The feature that stands out at this site is a phenylalanine on the target's surface: a greasy aromatic ring near a run of three glycines, with a histidine, an arginine and a leucine close by. A binder has to cover that ring and still satisfy the polar groups around it. The target is a helix-turn-helix transcriptional regulator from Mycobacteroides, a member of a broad class of proteins that typically bind DNA.

Target sequence: MNAMNGTAAAKTPASGTETPKRKSWNTAMRGFDRHRFRALREKADFSAEALASASGVERAAIHRWESGECRPQPDKLKLVAEVLAVTPDKFMAIPPQERTMADLRGAAGLTQNELAKMIGSTRRVVNAIENGGGSLDPTRTAALAAVFNVAPEIIHAAHARSFLASSN

The binder is a 69-residue minibinder, mostly strands with a helix near each end.

Starting design: SRWPSVKDMTLDDVRELIREALKTEPKRHGSLTYYDYDGYRITFTPYAVFIKAFDDPKSYEYTYEELAQ

In silico complex, binder last:
């Protein structure tokens, strides 16, 4: 009865109800720099409450991001970035030439599901690529490069780094 | 081990490491081809080689243009 759905919640796609034990790095931005975030919020003359109100993100979440208690999910950070008139990559301390595939997605403010939809694929394929697996044919490489607004060389490098980071 | 830390390798060291690794059997992971040699993982992309020592979390990129000089 539930084998066809995997372990997701009973009747909705699994965005907020994905399987327990999924690693937080699949949903949270690695390399999020809380000091850059606070500096950009302050430069834009937003209190945490005003930013929360304008973005629809809870004030407590903004406080937790700035305290380092947790890292933001990419889609939530994108909402805040829009209010601050910056791209989410401004909050990432990792330079583009050092990013993994997951880092590139996080800098774009995308969940794995959103990226999969944008490149005409599935979350399972995106996850495989983010672990250095899958196949990077020219069509997929071009799609990823277009989504992330980077040269194809950056995609290949990020893929290799994703493999090397996971191969301990 | 026999090789210095990757950050301390000259380009000639890197070329020699790659040359020796290529004498061994290649491995595949997805579309990537890689070699495990003497405590290093050497991974090839269309434009560059990536080298990581197993005991160092950082990997190092060498473009084919660099290696050709």
């Amino acid at each position: 009865m539930n084998a066809m759905n995997g372990t997701a919640a009973a009747k909705t796609p699994a965005s907020g109800t994905e399987t327990p034990k999924r690693k937080s790095w699949n949903t949270a931005m690695r390399g999020f720099d809380r000091h850059r975030f606070r500096a950009l919020r302050e430069k834009a003359d937003f209190s945490a409450e005003a930013l929360a109100s304008a973005s629809g993100v809870e004030r407590a979440a903004i406080h937790r991001w700035e305290s380092g208690e947790c890292r933001p999910q990419p889609d939530k950070l994108k909402l805040v970035a829009e209010v601050l008139a910056v791209t989410p990559d401004k909050f990432m301390a990792i330079p583009p030439q050092e990013r993994t595939m997951a880092d590139l997605r996080g800098a774009a403010g995308l969940t794995q599901n959103e990226l999969a939809k944008m490149i005409g694929s599935t979350r399972r394929v995106v996850n495989a690529i983010e672990n250095g697996g899958g196949s990077l044919d020219p069509t997929r490489t071009a799609a990823l490069a277009a989504v992330f607004n980077v040269a194809p060389e950056i995609i290949h490098a990020a893929h290799a780094r994703s493999f090397l980071a996971s191969s301990n | 081990s026999r090789w210095p830390s990757v950050k301390d390798m000259t380009l000639d060291d890197v070329r020699e490491l790659i040359r020796e690794a290529l004498k061994t059997e290649p491995k595949r992971h997805g579309s990537l081809t890689y070699y495990d040699y003497d405590g290093y993982r050497i991974t090839f992309t269309p434009y560059a080689v990536f080298i990581k020592a197993f005991d160092d979390p950082k990997s190092y990129e060498y473009t084919y243009e660099e290696l050709a000089q």

The ring is target Phe163. In the starting model, binder residues His29, Leu32, Tyr34, Arg41 and Thr43 all lay against it. Ser31 held the glycine loop, Thr45, Pro46 and Tyr47 gathered around target His156, and Phe50 and Glu61 met target Arg161. The structures are models and each effect on binding is a computed estimate; nothing here was measured at the bench.

Each trial made two substitutions in the working design, meaning the best one so far.

### Trial 1: S31M and R41S

Ser31 sits in a binder loop. Its backbone hydrogen-bonded to the backbone of target Gly134, its side chain hydrogen-bonded to the backbone of Leu136, and it rested on Ser135. Arg41, on strand 3, covered target Phe163 and Leu164 and hydrogen-bonded to Ser167. With both replaced, predicted binding was far weaker, and the working design stayed as it was. The model gave no trustworthy placement, so new contacts can't be read. A likely reason is lost polarity: methionine cannot replace serine's side-chain hydrogen bond, and serine is much shorter than arginine.

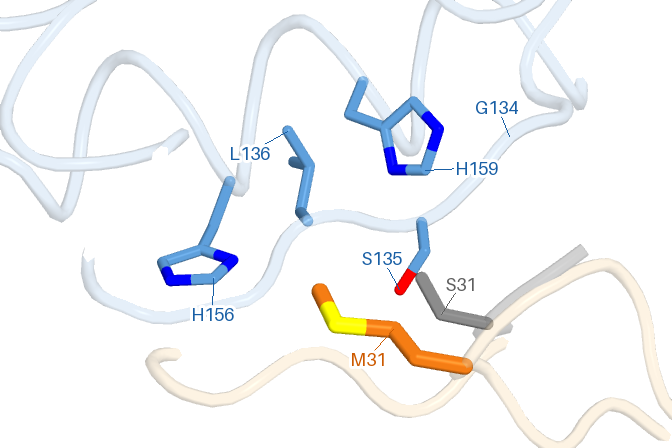
S31M laid onto the earlier design's pose, near target Gly134, Ser135, Leu136, His156 and His159. These views use one predicted model apiece and draw its polar contacts as dashes; some don't hold up in repeat predictions, and the text doesn't count them.

### Trial 2: K23R and F50L

Lys23, on helix 1, had no lasting contact with the target. Phe50, on strand 4, lay against target Ala157, Ala160 and Arg161. Predicted binding came out weaker, though not drastically, and the pair was dropped. Arg23 still touched nothing steadily. Leu50 kept Ala160 and Arg161, lost Ala157 and picked up Leu164, while binder Thr43 lost its contact with Phe163. That lost contact may account for the drop, but the pair can't be separated.

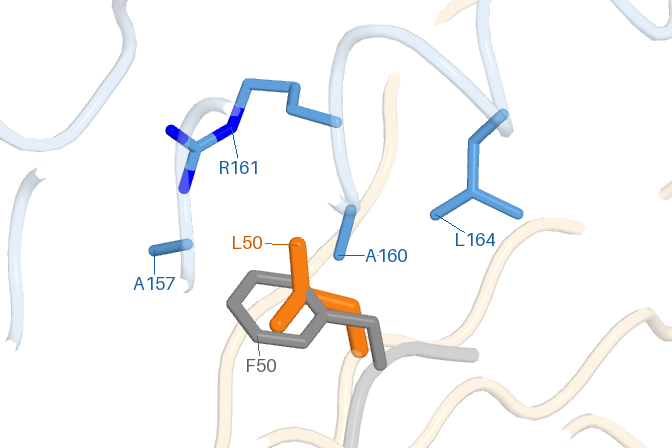
F50L beside target Ala157, Ala160, Arg161 and Leu164.

### Trial 3: S31N and K52R

Here Ser31, the loop residue bonded to Gly134 and Leu136, became asparagine. Lys52, on strand 4, had its chain along target Leu164 and a hydrogen bond to Asn168; it became arginine. The prediction was much weaker binding, so neither substitution was kept. No reliable pose emerged to show what the new side chains did. Asparagine is polar too, but bulkier than serine, so size may be the trouble in this loop. K52R kept the positive charge, and its share is unknown.

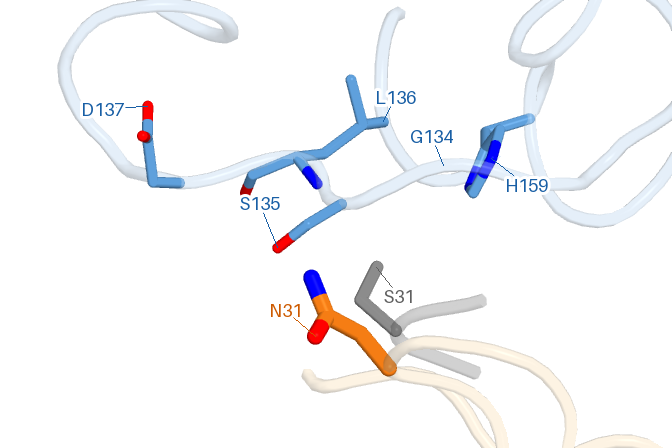
S31N near target Gly134, Ser135, Leu136, Asp137 and His159.

### Trial 4: Y47D and F50L

Tyr47, in a loop, lay against target Glu153 and His156. Phe50 covered Ala157, Ala160 and Arg161, as before. Changing both made predicted binding far weaker, and the working design was left alone. The new interface could not be modelled with confidence. Aspartate gives up the aromatic surface and places a negative charge near negative Glu153, which probably hurts. F50L may have added to the loss.

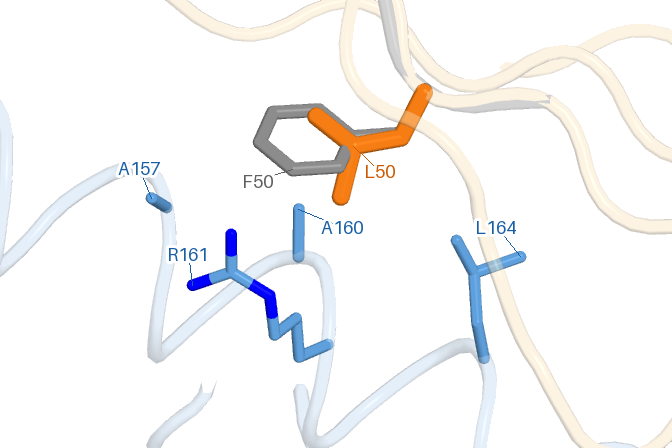
F50L laid onto the earlier design's pose, with target Ala157, Ala160, Arg161 and Leu164.

### Trial 5: L32K and T45S

Leu32, on strand 2, pressed against target His159 and Phe163. Thr45, on strand 3, touched His156. Predicted binding fell by a large margin with lysine and serine in their places, and the pair was rejected. The model was too uncertain to list replacement contacts. The likeliest reason is that lysine brings a charge to a spot where leucine had been covering an aromatic ring.

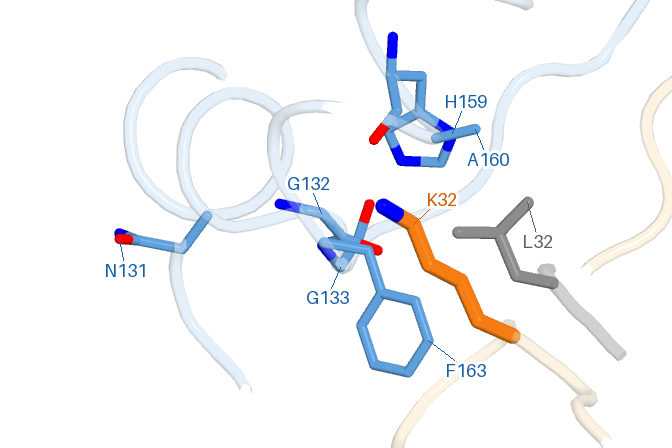
L32K laid onto the earlier design's pose, near target Asn131, Gly132, Gly133, His159, Ala160 and Phe163.

### Trial 6: P46A and E61L

Pro46, a loop residue, lay against target His156. Glu61, on strand 5, formed a salt bridge with Arg161. The double change gave weaker predicted binding, a plain loss rather than a collapse, and was not carried forward. Ala46 still met His156, while Leu61 made only glancing contact with Ala157 and Arg161. Elsewhere, Thr43 lost Leu164 and Thr45 lost His156. Those missing strand 3 contacts are a plausible cause, though which substitution disturbed them is unclear.

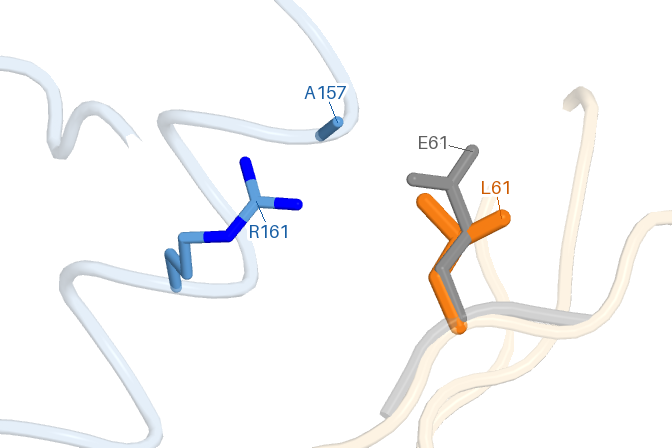
E61L facing target Ala157 and Arg161.

### Trial 7: T45Y and P46S

These neighbors, Thr45 at the end of strand 3 and Pro46 in the loop after it, both touched target His156. Tyrosine and serine replaced them. Much weaker binding was predicted, and the working design stood. No dependable pose came back. Tyrosine is far larger than threonine and may not fit beside His156, but serine also removes proline's rigidity, so the blame can't be assigned.

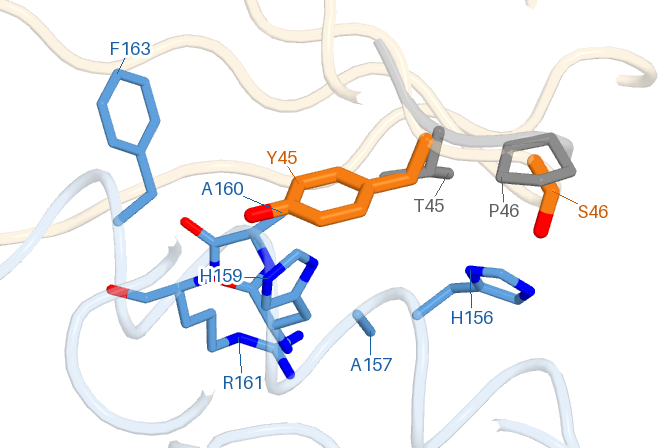
T45Y and P46S laid onto the earlier design's pose, with target His156, Ala157, His159, Ala160, Arg161 and Phe163.

### Trial 8: L32M and T45N

Leu32 was the residue on His159 and Phe163, and Thr45 the one on His156. This time the replacements were methionine and asparagine. Predicted binding was again far weaker, so both were discarded. With no settled pose, the contacts don't explain why. Methionine is hydrophobic like leucine, so greasiness alone doesn't seem to be enough at position 32, unless T45N did most of the damage.

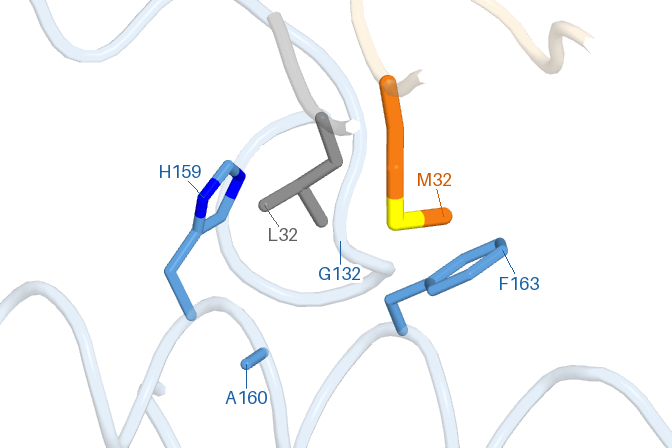
L32M laid onto the earlier design's pose, near target Gly132, His159, Ala160 and Phe163.

### Trial 9: Y34R and E61K

Tyr34, on strand 2, lay on target Phe163, and Glu61 paired with Arg161. Arginine and lysine took their places. The result was a steep loss in predicted binding, and the working design did not change. The model found no convincing arrangement for the pair. Lys61 would set a positive charge opposite positive Arg161, so repulsion is a reasonable inference, alongside the loss of Tyr34's aromatic ring.

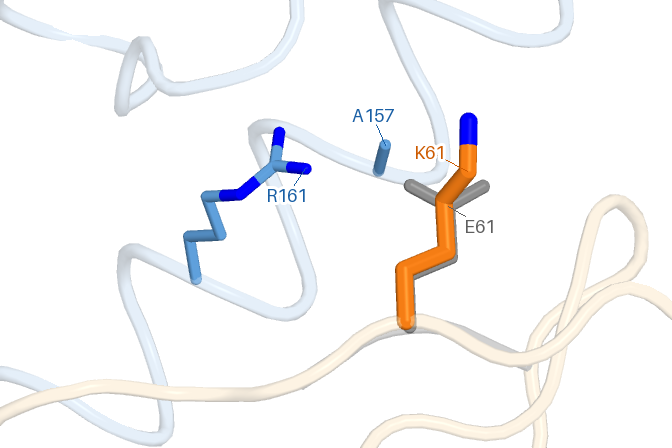
E61K laid onto the earlier design's pose, facing target Ala157 and Arg161.

### Trial 10: L32V and R41K

Leu32 covered His159 and Phe163; Arg41 lay along Phe163 and Leu164 and bonded to Ser167. Both substitutions were conservative: valine is still hydrophobic, lysine still positive. Even so, predicted binding was far weaker, and neither was kept. The placement was too unsure to give new contacts. Valine is shorter than leucine and may cover less of Phe163, but R41K could be equally responsible.

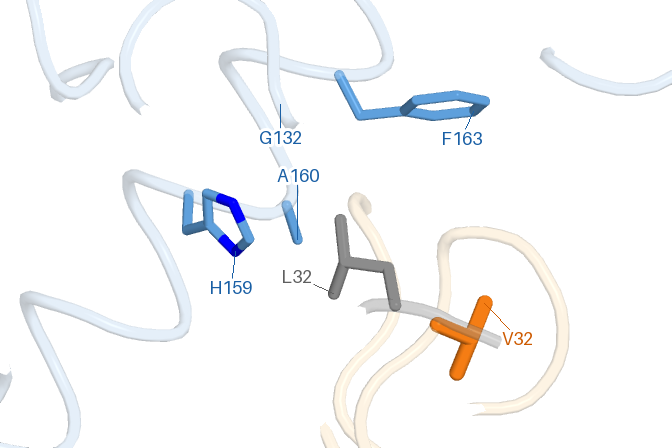
L32V near target Gly132, His159, Ala160 and Phe163.

### Trial 11: S31V and T43Y

Ser31 made its hydrogen bonds to Gly134 and Leu136, and Thr43, on strand 3, lay against Phe163 and Leu164. They became valine and tyrosine. Predicted binding dropped heavily, leaving the working design in place. Again, no pose was firm enough to interpret. Valine is close to serine in size but has no polar group for the Leu136 bond, while tyrosine adds much bulk at position 43. Either could be the cause.

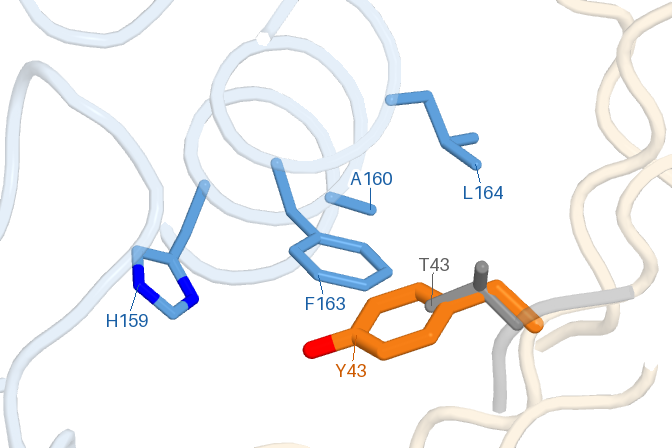
T43Y near target His159, Ala160, Phe163 and Leu164.

### Trial 12: L17F and E61M

Leu17, on helix 1, had no steady contact with the target. Glu61 held the salt bridge to Arg161. With phenylalanine and methionine there, predicted binding was stronger, and this pair became the new working design. Phe17 still made no steady contact, Met61 only grazed Arg161, and the whole pose shifted. The contacts don't explain the gain, since a salt bridge vanished. It does suggest that the bridge was not essential.

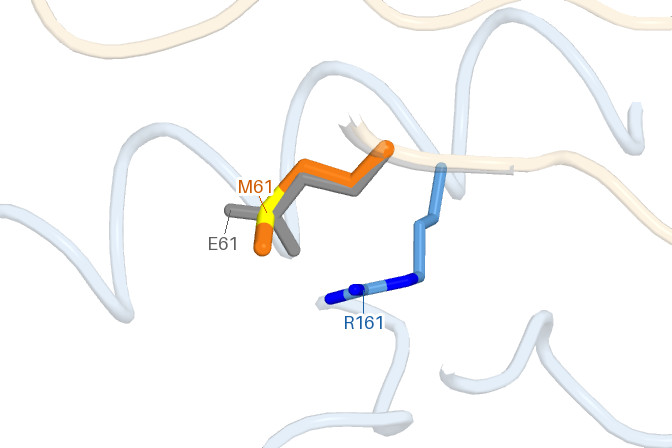
E61M near target Arg161, with the old binder laid onto the new pose.

### Trial 13: Y34K and F54K

Starting now from the design with Phe17 and Met61, Tyr34 covered target Phe163, and Phe54, in a loop, just brushed Asn168. Both became lysine. Predicted binding was much weaker, and the substitutions were dropped. The model offered no clear pose. Swapping an aromatic ring for a charged chain over Phe163 is the likelier problem, given how little Phe54 touched.

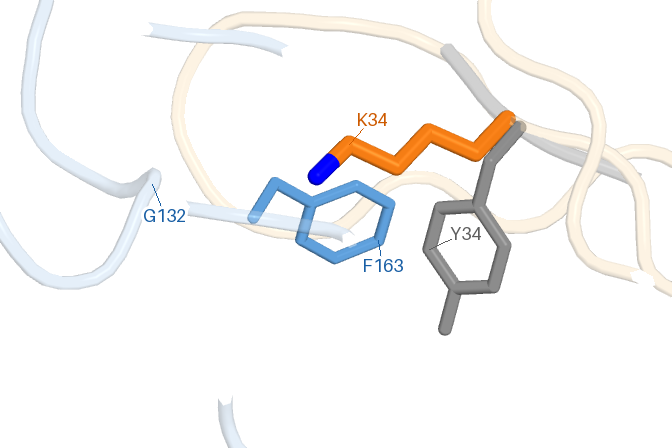
Y34K laid onto the earlier design's pose, near target Gly132 and Phe163.

### Trial 14: Y47F and E66I

Tyr47 lay against Glu153 and His156, while Glu66, on helix 2, had no steady contact. Y47F removes only a hydroxyl; E66I removes a charge away from the interface. Predicted binding nevertheless came out far weaker, and the working design held. No pose could be trusted. The earlier contacts showed no hydrogen bond from Tyr47, so they don't explain the result.

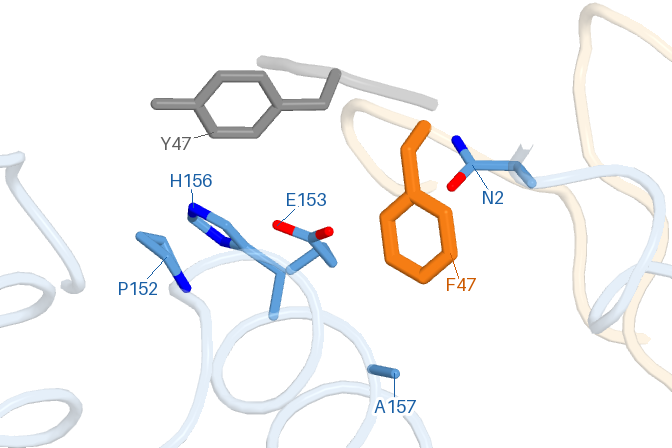
Y47F near target Asn2, Pro152, Glu153, His156 and Ala157.

### Trial 15: P46Q and P57L

Pro46 touched His156; Pro57, in another loop, had no steady target contact. Glutamine and leucine replaced them. The outcome was a large drop in predicted binding, and nothing was carried forward. New contacts could not be assigned. Both changes swap a rigid proline for a more flexible residue, which may have loosened the loops, but this is only an inference.

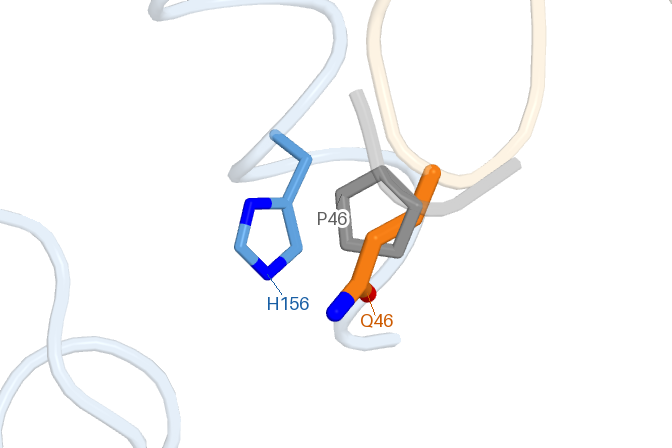
P46Q near target His156.

### Trial 16: T43A and F50L

Thr43 lay on Phe163 and Leu164, and Phe50 on Ala157, Ala160 and Arg161. Alanine and leucine replaced them. Predicted binding was stronger, so both joined the working design. Ala43 kept only Leu164. Leu50 met Ala160, Arg161 and Leu164, and Leu32 gained Ala160. Smaller side chains may have let the hydrophobic surfaces settle together better. F50L had been part of weaker pairs before, so its value appears to depend on its surroundings.

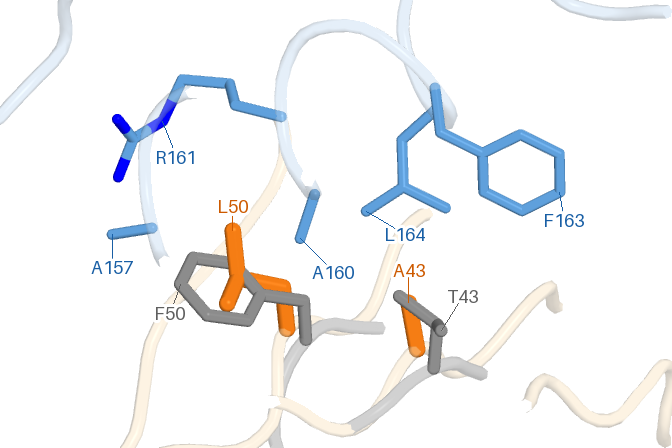
F50L and T43A near target Ala157, Ala160, Arg161, Phe163 and Leu164.

### Trial 17: A53G and S59A

Ala53, on strand 4, had no steady contact, and Ser59, in a loop, lightly touched Arg161 and Leu164. They became glycine and alanine. Predicted binding was essentially unchanged, and the working design was retained. Gly53 stayed out of contact, while the backbone of Ala59 hydrogen-bonded to Arg161. That extra bond brought no visible benefit, perhaps because these positions lie at the margin.

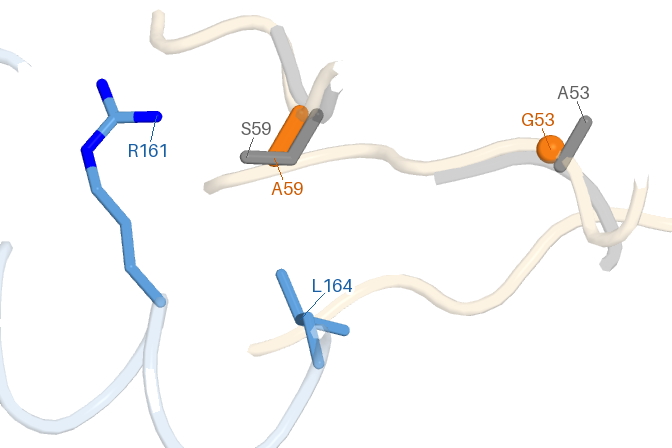
S59A and A53G near target Arg161 and Leu164.

### Where it ended

The best design overall was the one from trial 16, carrying L17F, T43A, F50L and E61M. Its predicted binding was far stronger than the starting design's.

Final design: SRWPSVKDMTLDDVREFIREALKTEPKRHGSLTYYDYDGYRIAFTPYAVLIKAFDDPKSYMYTYEELAQ

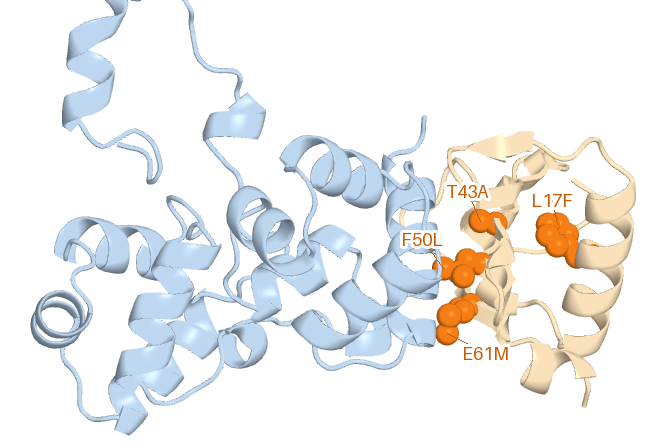
The whole final complex, target pale blue and binder pale orange, with side chains that differ from the start as orange spheres.

### What this target wants from a binder

The predictions favor a hydrophobic and aromatic cover over target Phe163, anchored by a small polar residue at the glycine loop. Because every trial changed two residues, these lessons describe patterns, not isolated effects.

At position 31, keep serine: methionine, asparagine and valine all appeared in much weaker pairs, which fits a need for something both small and polar. At 32, keep leucine, since lysine, methionine and valine all came with large losses. At 34, an aromatic residue looks right, and positive charges look wrong. Arg41 is best left alone, as even lysine came with a large loss.

Around target His156, the predictions favor Thr45, Pro46 and Tyr47. Alanine at 46 came with a milder loss than serine or glutamine, and even phenylalanine at 47 sat in a much weaker pair.

Facing Ala160 and Leu164, small and greasy seems to suit: alanine at 43 and leucine at 50 worked as a pair, whereas tyrosine at 43 did not help and leucine at 50 failed in other company. Near target Arg161, the salt bridge from position 61 appears dispensable. Methionine was in a stronger pair, leucine in a weaker one and lysine in a much weaker one, so avoid adding positive charge there.